# Designing a minibinder for a basic patch on ribosome recycling factor

This site posed the problem of binding a surface crowded with positive charge. Its arginines and lysines, long, flexible and well hydrated, surrounded a few hydrophobic side chains, and any binder had to compete with water for them. The target was ribosome recycling factor from Gammaproteobacteria, and the binder was a 65-residue miniprotein. All structures and outcomes here were computed, and none was measured.

Target sequence: MKTSPNHIPVINLPSLLRKVIKAYALKAGIRASGCELYRIGRSRNWQLKASFEQLEHVVAFIQDSEEPSWQWLVNYLMSQRQALSHDELMRIAKLKSDITVNQLMARTDCTIAEARKVIDELEWLIE

Starting binder: YPRRSWREQGFNEREIRRFERLFRRYFRRNPREGEAESFEDEMEYVFDEFTDEYMPRFERERARQ

Backbone model:
């Protein structure tokens, strides 16, 4: 799915270092994909800023590593990507009054299923 | 806590003892500021910063052997 170049998704990674081993190597690989990875203050919670393309690279890096303690992150990141994709599609769809499924797909290169979900949700909104 | 975290990152016992000495010095030079929710979170923070700073040095040392 395409996104605006000026809209970078942010994913929360609560207690990241408590959930993995070899954290130095993990952080290095994530940052090598071009992502911004940072701790929230001095807390145990982290944030990842990554475009959808960068996120795909991160997921591939983790899968290729074969480090078992990192693999939960694959499912988590894919779930977060799906939720963020939906939110971004909603935002884009709201920019044009009465956008259709086909128009949304043409603007964003999303799947028909993704576009239908967005359009269905917009039709249920009560303002 | 620091020994377990370093062991989880794949260091052997000799390396862990060296890390402990350097970490204790590093921790004394970077006093706690009280922003963390707990002492455990603060220790994790300082250890993570220490590891980021010192890991490349240790990796270069291993490569020369």
């Amino acid at each position: 799915m395409k996104t605006s170049p000026n809209h970078i998704p942010v994913i929360n990674l609560p207690s990241l270092l408590r959930k993995v081993i070899k954290a130095y190597a993990l952080k290095a690989g994530i940052r090598a994909s071009g992502c911004e990875l940072y701790r929230i203050g001095r807390s145990r919670n982290w944030q990842l800023k990554a475009s959808f393309e960068q996120l795909e690279h991160v997921v591939a890096f983790i899968q290729d590593s074969e480090e078992p303690s990192w693999q939960w992150l694959v499912n988590y990141l894919m779930s977060q990507r799906q939720a963020l994709s939906h939110d971004e599609l909603m935002r884009i769809a709201k920019l044009k009054s009465d956008i259709t499924v086909n128009q949304l797909m043409a603007r964003t290169d999303c799947t028909i299923a993704e576009a239908r979900k967005v359009i269905d949700e917009l039709e249920w909104l009560i303002e | 806590y620091p020994r377990r975290s370093w062991r989880e990152q794949g260091f052997n016992e000799r390396e862990i003892r060296r890390f402990e000495r350097l970490f204790r010095r590093y921790f004394r030079r970077n006093p706690r500021e009280g922003e963390a929710e707990s002492f455990e979170d603060e220790m994790e923070y300082v250890f993570d910063e220490f590891t980021d700073e010192y890991m490349p040095r240790f990796e270069r040392e291993r490569a020369r052997q």

In the starting model, binder helix 3 lay across the site. Its D41, E44, Y45, D48 and D52 faced target L17, K27, R39, R42, R44 and W46, while its T51, M55 and P56 gathered around target Y24. Binder loop residues E33 and E35 paired with target R42, and E8 and Q9 of binder helix 1 touched target I21 and K22, respectively.

## D52E

The takeaway for D52E was that predicted binding held steady. In binder helix 3, D52 had formed a salt bridge with target K27. The longer glutamate kept it and also reached target R31, but the added pairing brought no evident benefit. The starting design remained the running best.

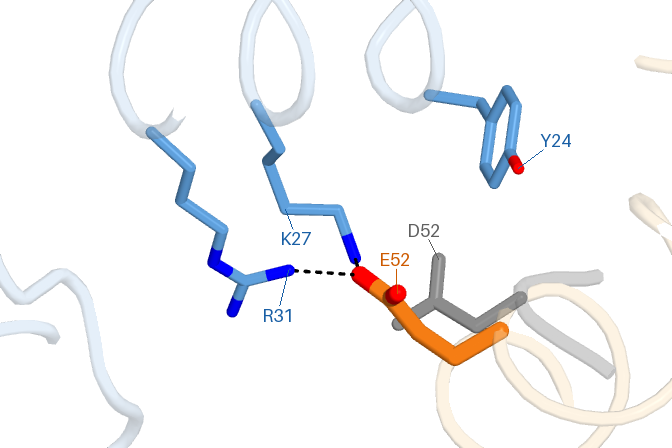
D52E is shown with target Y24, K27 and R31, with the old side chain gray, the new one orange and the target residues blue. In every panel, a dashed line is a polar contact in that particular model; only those that persist from model to model count as bonds in the text.

## Q9M and M55I

The variant carrying Q9M and M55I was predicted to be a looser binder than the running best. Binder Q9 had rested against target K22, and binder M55 against target Y24. The variant could not be placed reliably, so its contacts offered no explanation, and neither mutation could be blamed alone. Both were dropped.

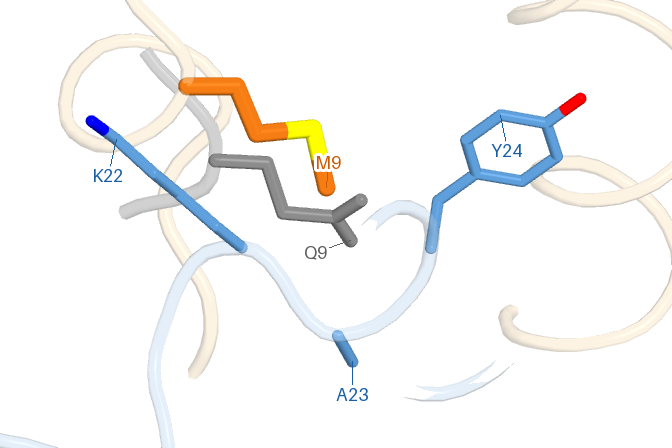
Q9M is shown with target K22, A23 and Y24, with the variant overlaid on the earlier design's pose.

## E44L and P56Q

Swapped into the running best, E44L and P56Q severely impaired predicted binding. Binder E44 had touched target L17 and paired with target R39, while binder P56 had met target Y24. No dependable binding geometry emerged. Leucine's inability to form the salt bridge was a plausible cause, though P56Q may have contributed, and neither was kept.

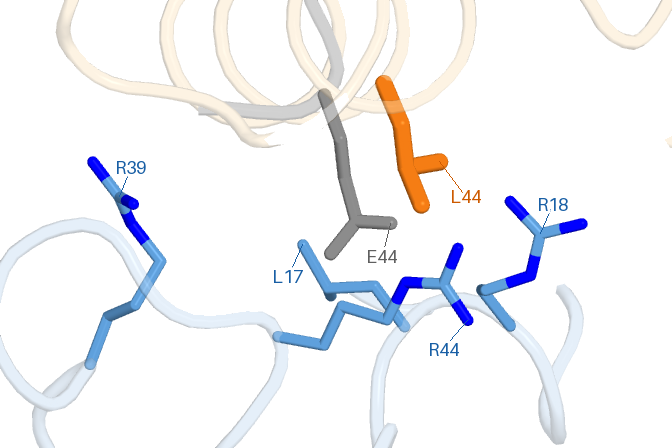
E44L is shown with target L17, R18, R39 and R44.

## D52Y

When D52Y was introduced into the running best, modelled binding weakened. Tyrosine removed the charge that had paired with target K27, and the binder's placement became uncertain. Since glutamate had been tolerated, the position appeared to prefer an acid or to have little room for a ring. D52 stayed.

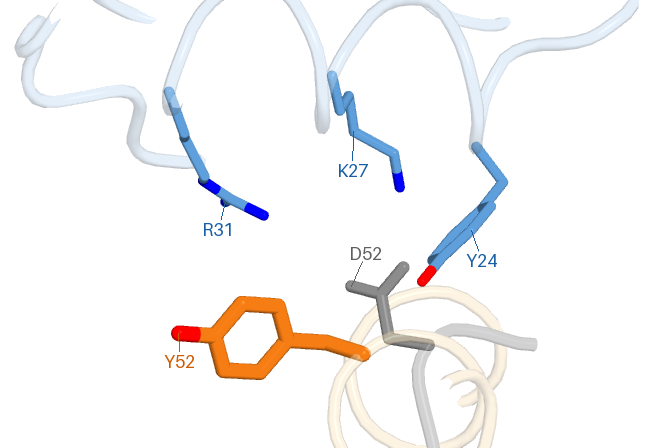
D52Y is shown with target Y24, K27 and R31.

## P31F and E37P

Given P31F and E37P, both in the loop before binder helix 3, predicted binding rose. Position 31 had no lasting target contact before or after, whereas P37 met target S43, which E37 had not. Binder A36 and E42 also settled against target R42, while binder P56 left target Y24. The shifts suggested a reshaped loop, without showing which mutation was responsible. This variant became the running best.

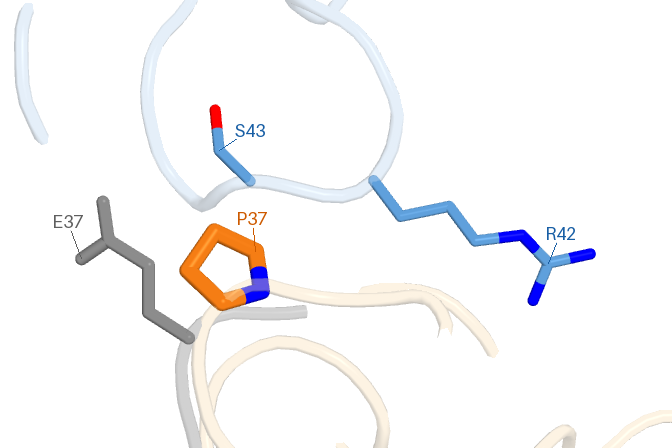
E37P is shown with target R42 and S43.

## Y45D

For Y45D, the verdict was that predicted binding deteriorated sharply. Y45, in binder helix 3, had lain against target R39 and R42, and with aspartate no convincing complex formed. Although an acid might seem a natural partner for arginines, a broad ring can stack against their flat guanidinium groups and cover their aliphatic stems. Losing that surface probably mattered, and Y45 was retained.

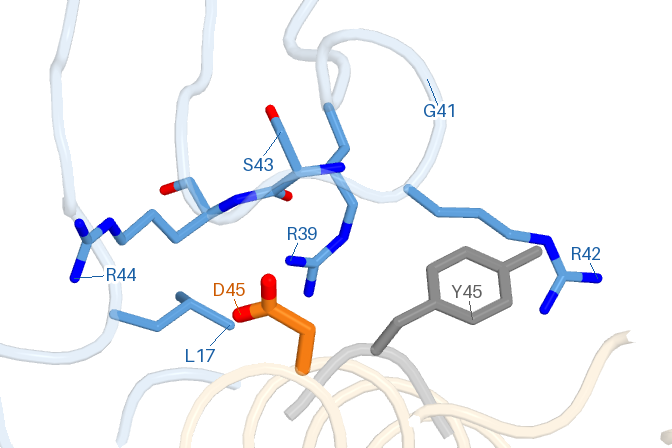
Y45D is shown with target L17, R39, G41, R42, S43 and R44, with the variant overlaid on the earlier design's pose.

## A36L

A36L produced what was expected to be a looser binder than the running best. Like alanine, leucine at this loop position touched target R42, but binder P37 lost target S43 and binder E42 lost target R42. The larger side chain may have pushed its neighbors away from the surface. Alanine stayed.

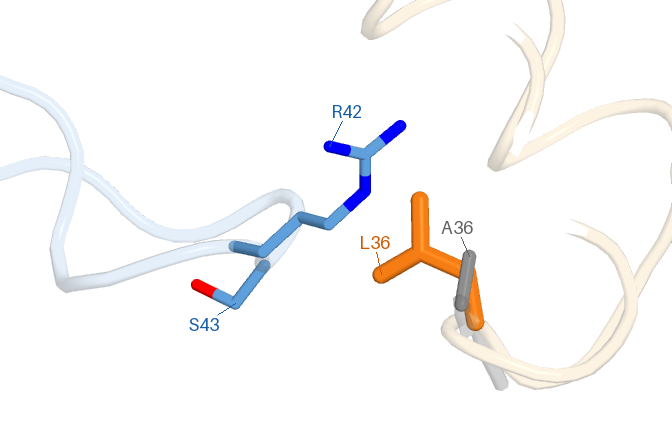
A36L is shown with target R42 and S43, with the old binder overlaid on the new pose.

## P37E

Placed in the running best, the P37E reversion did not appreciably alter predicted binding. Proline's contact with target S43 disappeared, and glutamate found no steady partner. Because F31 was still present, the earlier gain appeared to owe more to P31F, perhaps through the loop's conformation. The running best kept both F31 and P37.

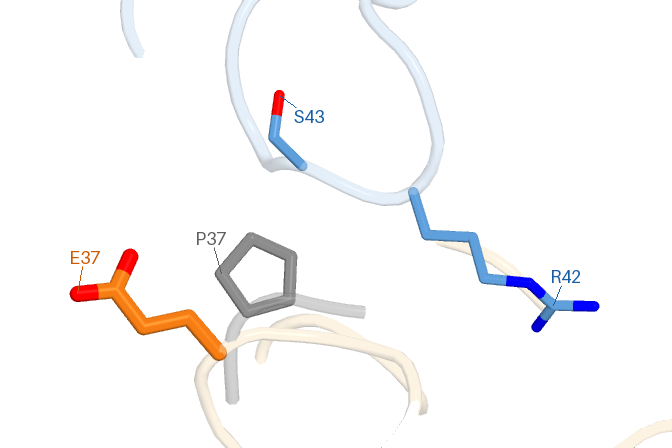
P37E is shown with target R42 and S43.

## E44S and D48S

When E44S and D48S were introduced together, computed binding weakened greatly. Both helix 3 acids had touched target L17 and paired with target R39. Binder E44 had also bridged to target R18, and binder D48 to target K27. With short, neutral serines, the binder had no reliable placement. The charge network seemed important, though the share of each acid was unresolved, and both were retained.

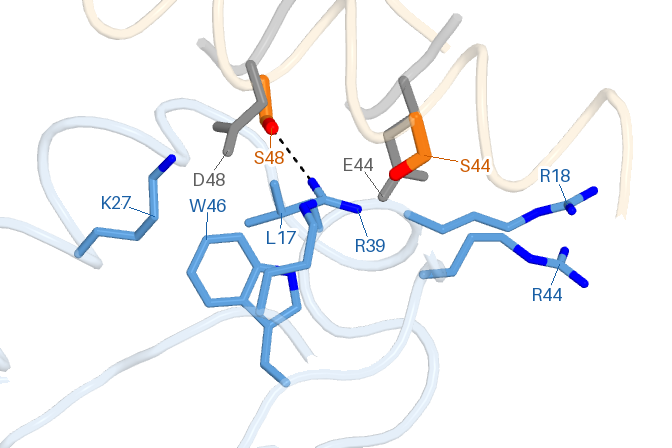
D48S and E44S are shown with target L17, R18, K27, R39, R44 and W46.

## Y1F and R32W

With Y1F and R32W, predicted binding dropped. Binder position 1 had no persistent target contact in either form. Binder loop residue R32 had leaned on target R42 despite their like charges, whereas tryptophan only grazed it, and binder T51 lost target Y24. Any relief from repulsion was apparently outweighed, but either mutation could have caused the loss. Neither was carried forward.

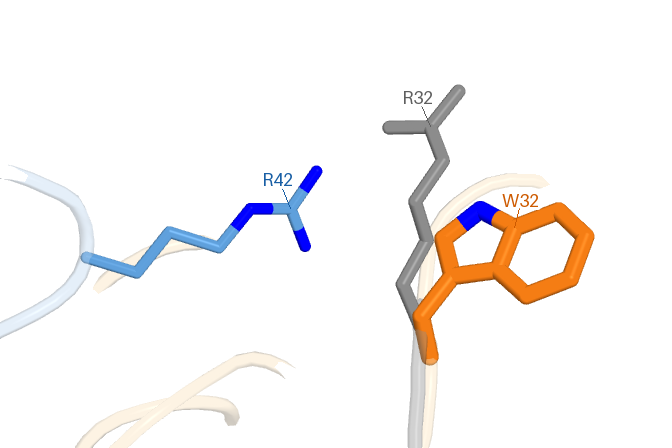
R32W is shown with target R42.

## F11L

The takeaway for F11L was that predicted binding improved. Neither side chain at this position, in the loop after binder helix 1, made steady contact with the target, but binder P56 regained target Y24. The effect was presumably indirect, perhaps an adjustment of the binder's internal packing. L11 joined the running best.

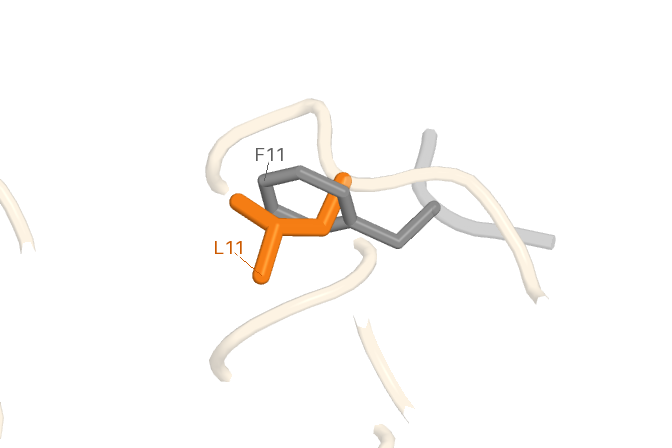
F11L is shown with no target residue close enough to be drawn.

## Q9E

The Q9E variant was modelled as a tighter binder than the running best. In binder helix 1, glutamate preserved glutamine's contact with target K22, added one with target Y24, and hydrogen-bonded to the backbone of target A23, Y24 and A25. Backbone NH groups at the start of a helix often lack partners, which probably made this a good place for a carboxylate. E9 was carried forward.

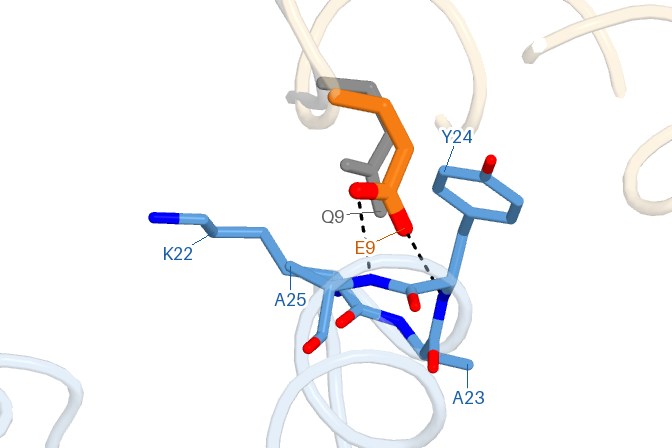
Q9E is shown with target K22, A23, Y24 and A25.

## Y45W

Swapped into the running best, Y45W made little difference to predicted binding. Tryptophan lay against target R39 and R42 as tyrosine had. Taken with Y45D, this suggested that an aromatic face mattered more than the tyrosine hydroxyl or the exact ring size. Y45 stayed.

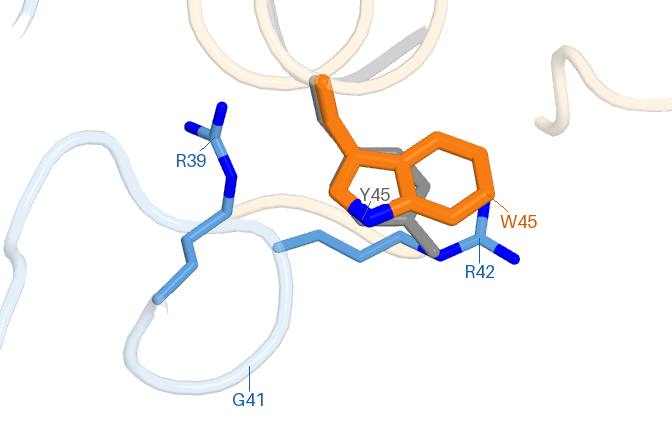
Y45W is shown with target R39, G41 and R42.

## E9M and E44I

When E9M and E44I were introduced, predicted binding was greatly weakened. Binder M9 still touched target Y24 but lost target K22 and the backbone hydrogen bonds. Binder I44 touched target L17 and R18, without the former salt bridges to target R18 and R39.

Elsewhere, binder E35, E40 and E49 gained salt bridges to target R42, R18 and R39, respectively, while binder A36 lost target R42 and binder P37 and D41 lost target S43. The new pairings evidently did not compensate. The mutations' separate costs were unknown, and both were discarded.

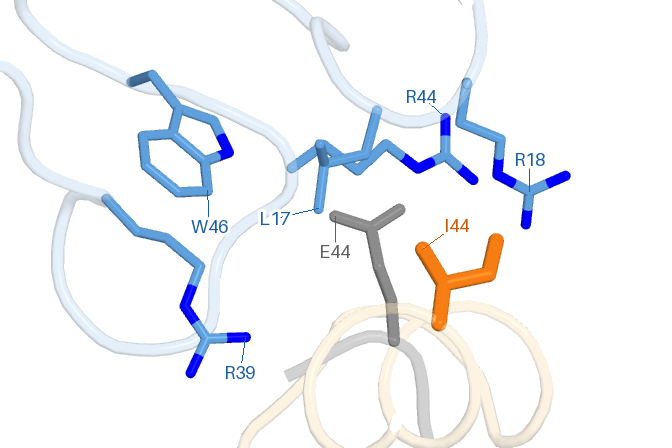
E44I is shown with target L17, R18, R39, R44 and W46.

## E8L

Given E8L, computed binding dropped steeply. E8, in binder helix 1, had only brushed target I21 and K22, and leucine made no lasting contact. However, neighboring binder E9 lost its hydrogen bonds to the backbone of target A23 and Y24, along with its packing against Y24. E8 may have helped position its neighbor or supplied useful negative charge, and it was retained.

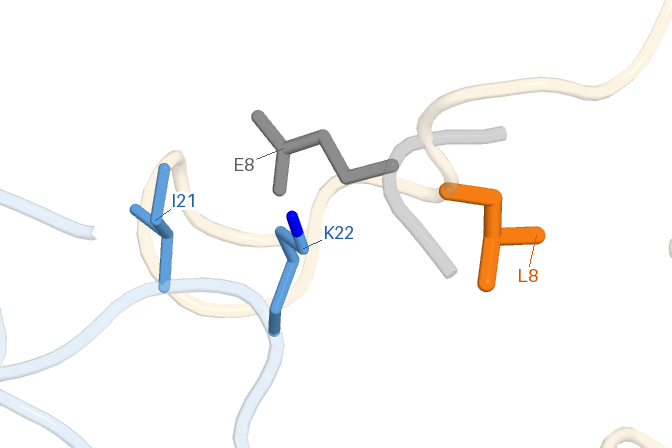
E8L is shown with target I21 and K22.

## D41N

For D41N, the finding was that predicted binding deteriorated severely. In binder helix 3, D41 had formed salt bridges with target R18 and R44 and nestled against target S43 and R44. Asparagine held no steady contact, and binder E35, A36 and P37 lost their packing against target R42 and S43. Because the two side chains are nearly the same size, charge was the likely cause. D41 stayed.

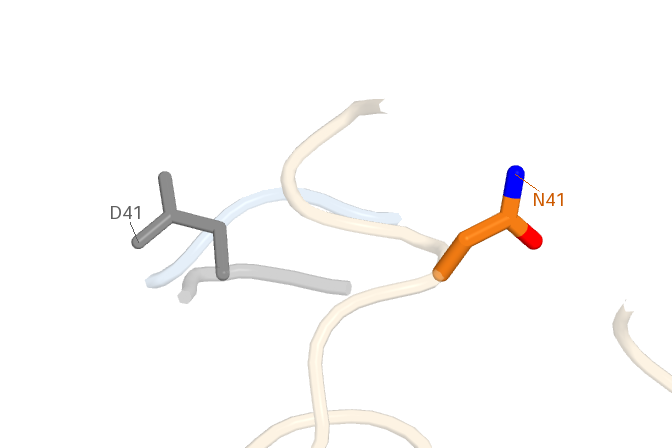
D41N is shown with the old binder overlaid on the new pose and no target residue close enough to be drawn.

## Y45E and D52E

The variant combining Y45E and D52E was predicted to be a far looser binder than the running best. Binder Y45 had covered target R39 and R42, and binder D52 had paired with target K27, but the variant gave no trustworthy arrangement. D52E alone had been neutral in the starting design, so loss of the ring was the likelier cause, in keeping with Y45D. Neither mutation was kept.

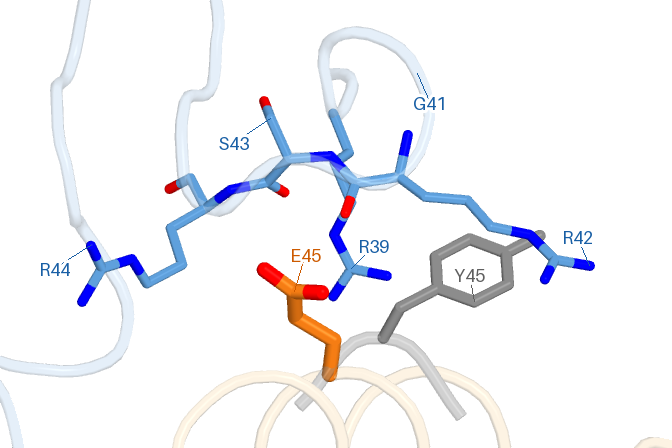
Y45E is shown with target R39, G41, R42, S43 and R44.

## The final design: Q9E, F11L, P31F and E37P

The best design overall carried Q9E, F11L, P31F and E37P. It was predicted to bind far better than the starting design, and its interface was modelled with confidence.

Final binder: YPRRSWREEGLNEREIRRFERLFRRYFRRNFREGEAPSFEDEMEYVFDEFTDEYMPRFERERARQ

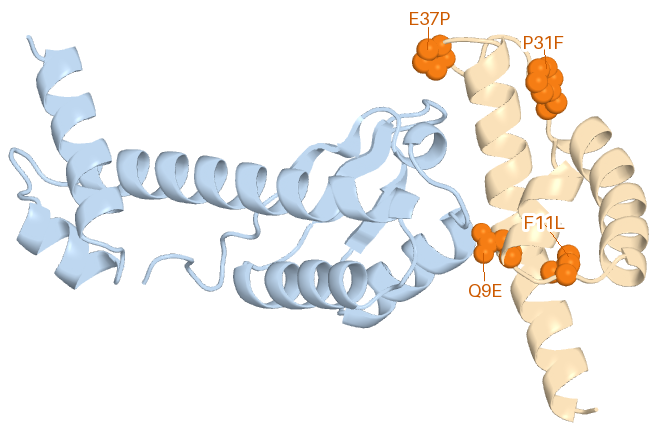
The whole final complex is shown with the target pale blue, the binder pale orange and the side chains that differ from the start as orange spheres.

## What this target wanted from a binder

The predictions favored precisely placed acids along binder helix 3: D41 facing target R18 and R44, E44 facing target R18 and R39, D48 facing target K27 and R39, and either aspartate or glutamate at position 52 facing target K27. The case for charge was clearest at D41, while E44 and D48 were changed only in paired mutations. Among these acids, binder position 45 called for an aromatic ring, tyrosine or tryptophan, against target R39 and R42.

In binder helix 1, the models favored glutamate at position 9 to meet the backbone of target A23 to A25, with E8 retained beside it. Binder T51, M55, P56 and E59 surrounded target Y24, although their individual value was not established. Binder L11 and probably F31 helped without steady target contact, and binder position 36 did better with alanine than with leucine.

The predictions argued against neutralizing the interface acids, trading them for hydrophobic side chains, or replacing the ring at binder position 45 with yet another acid.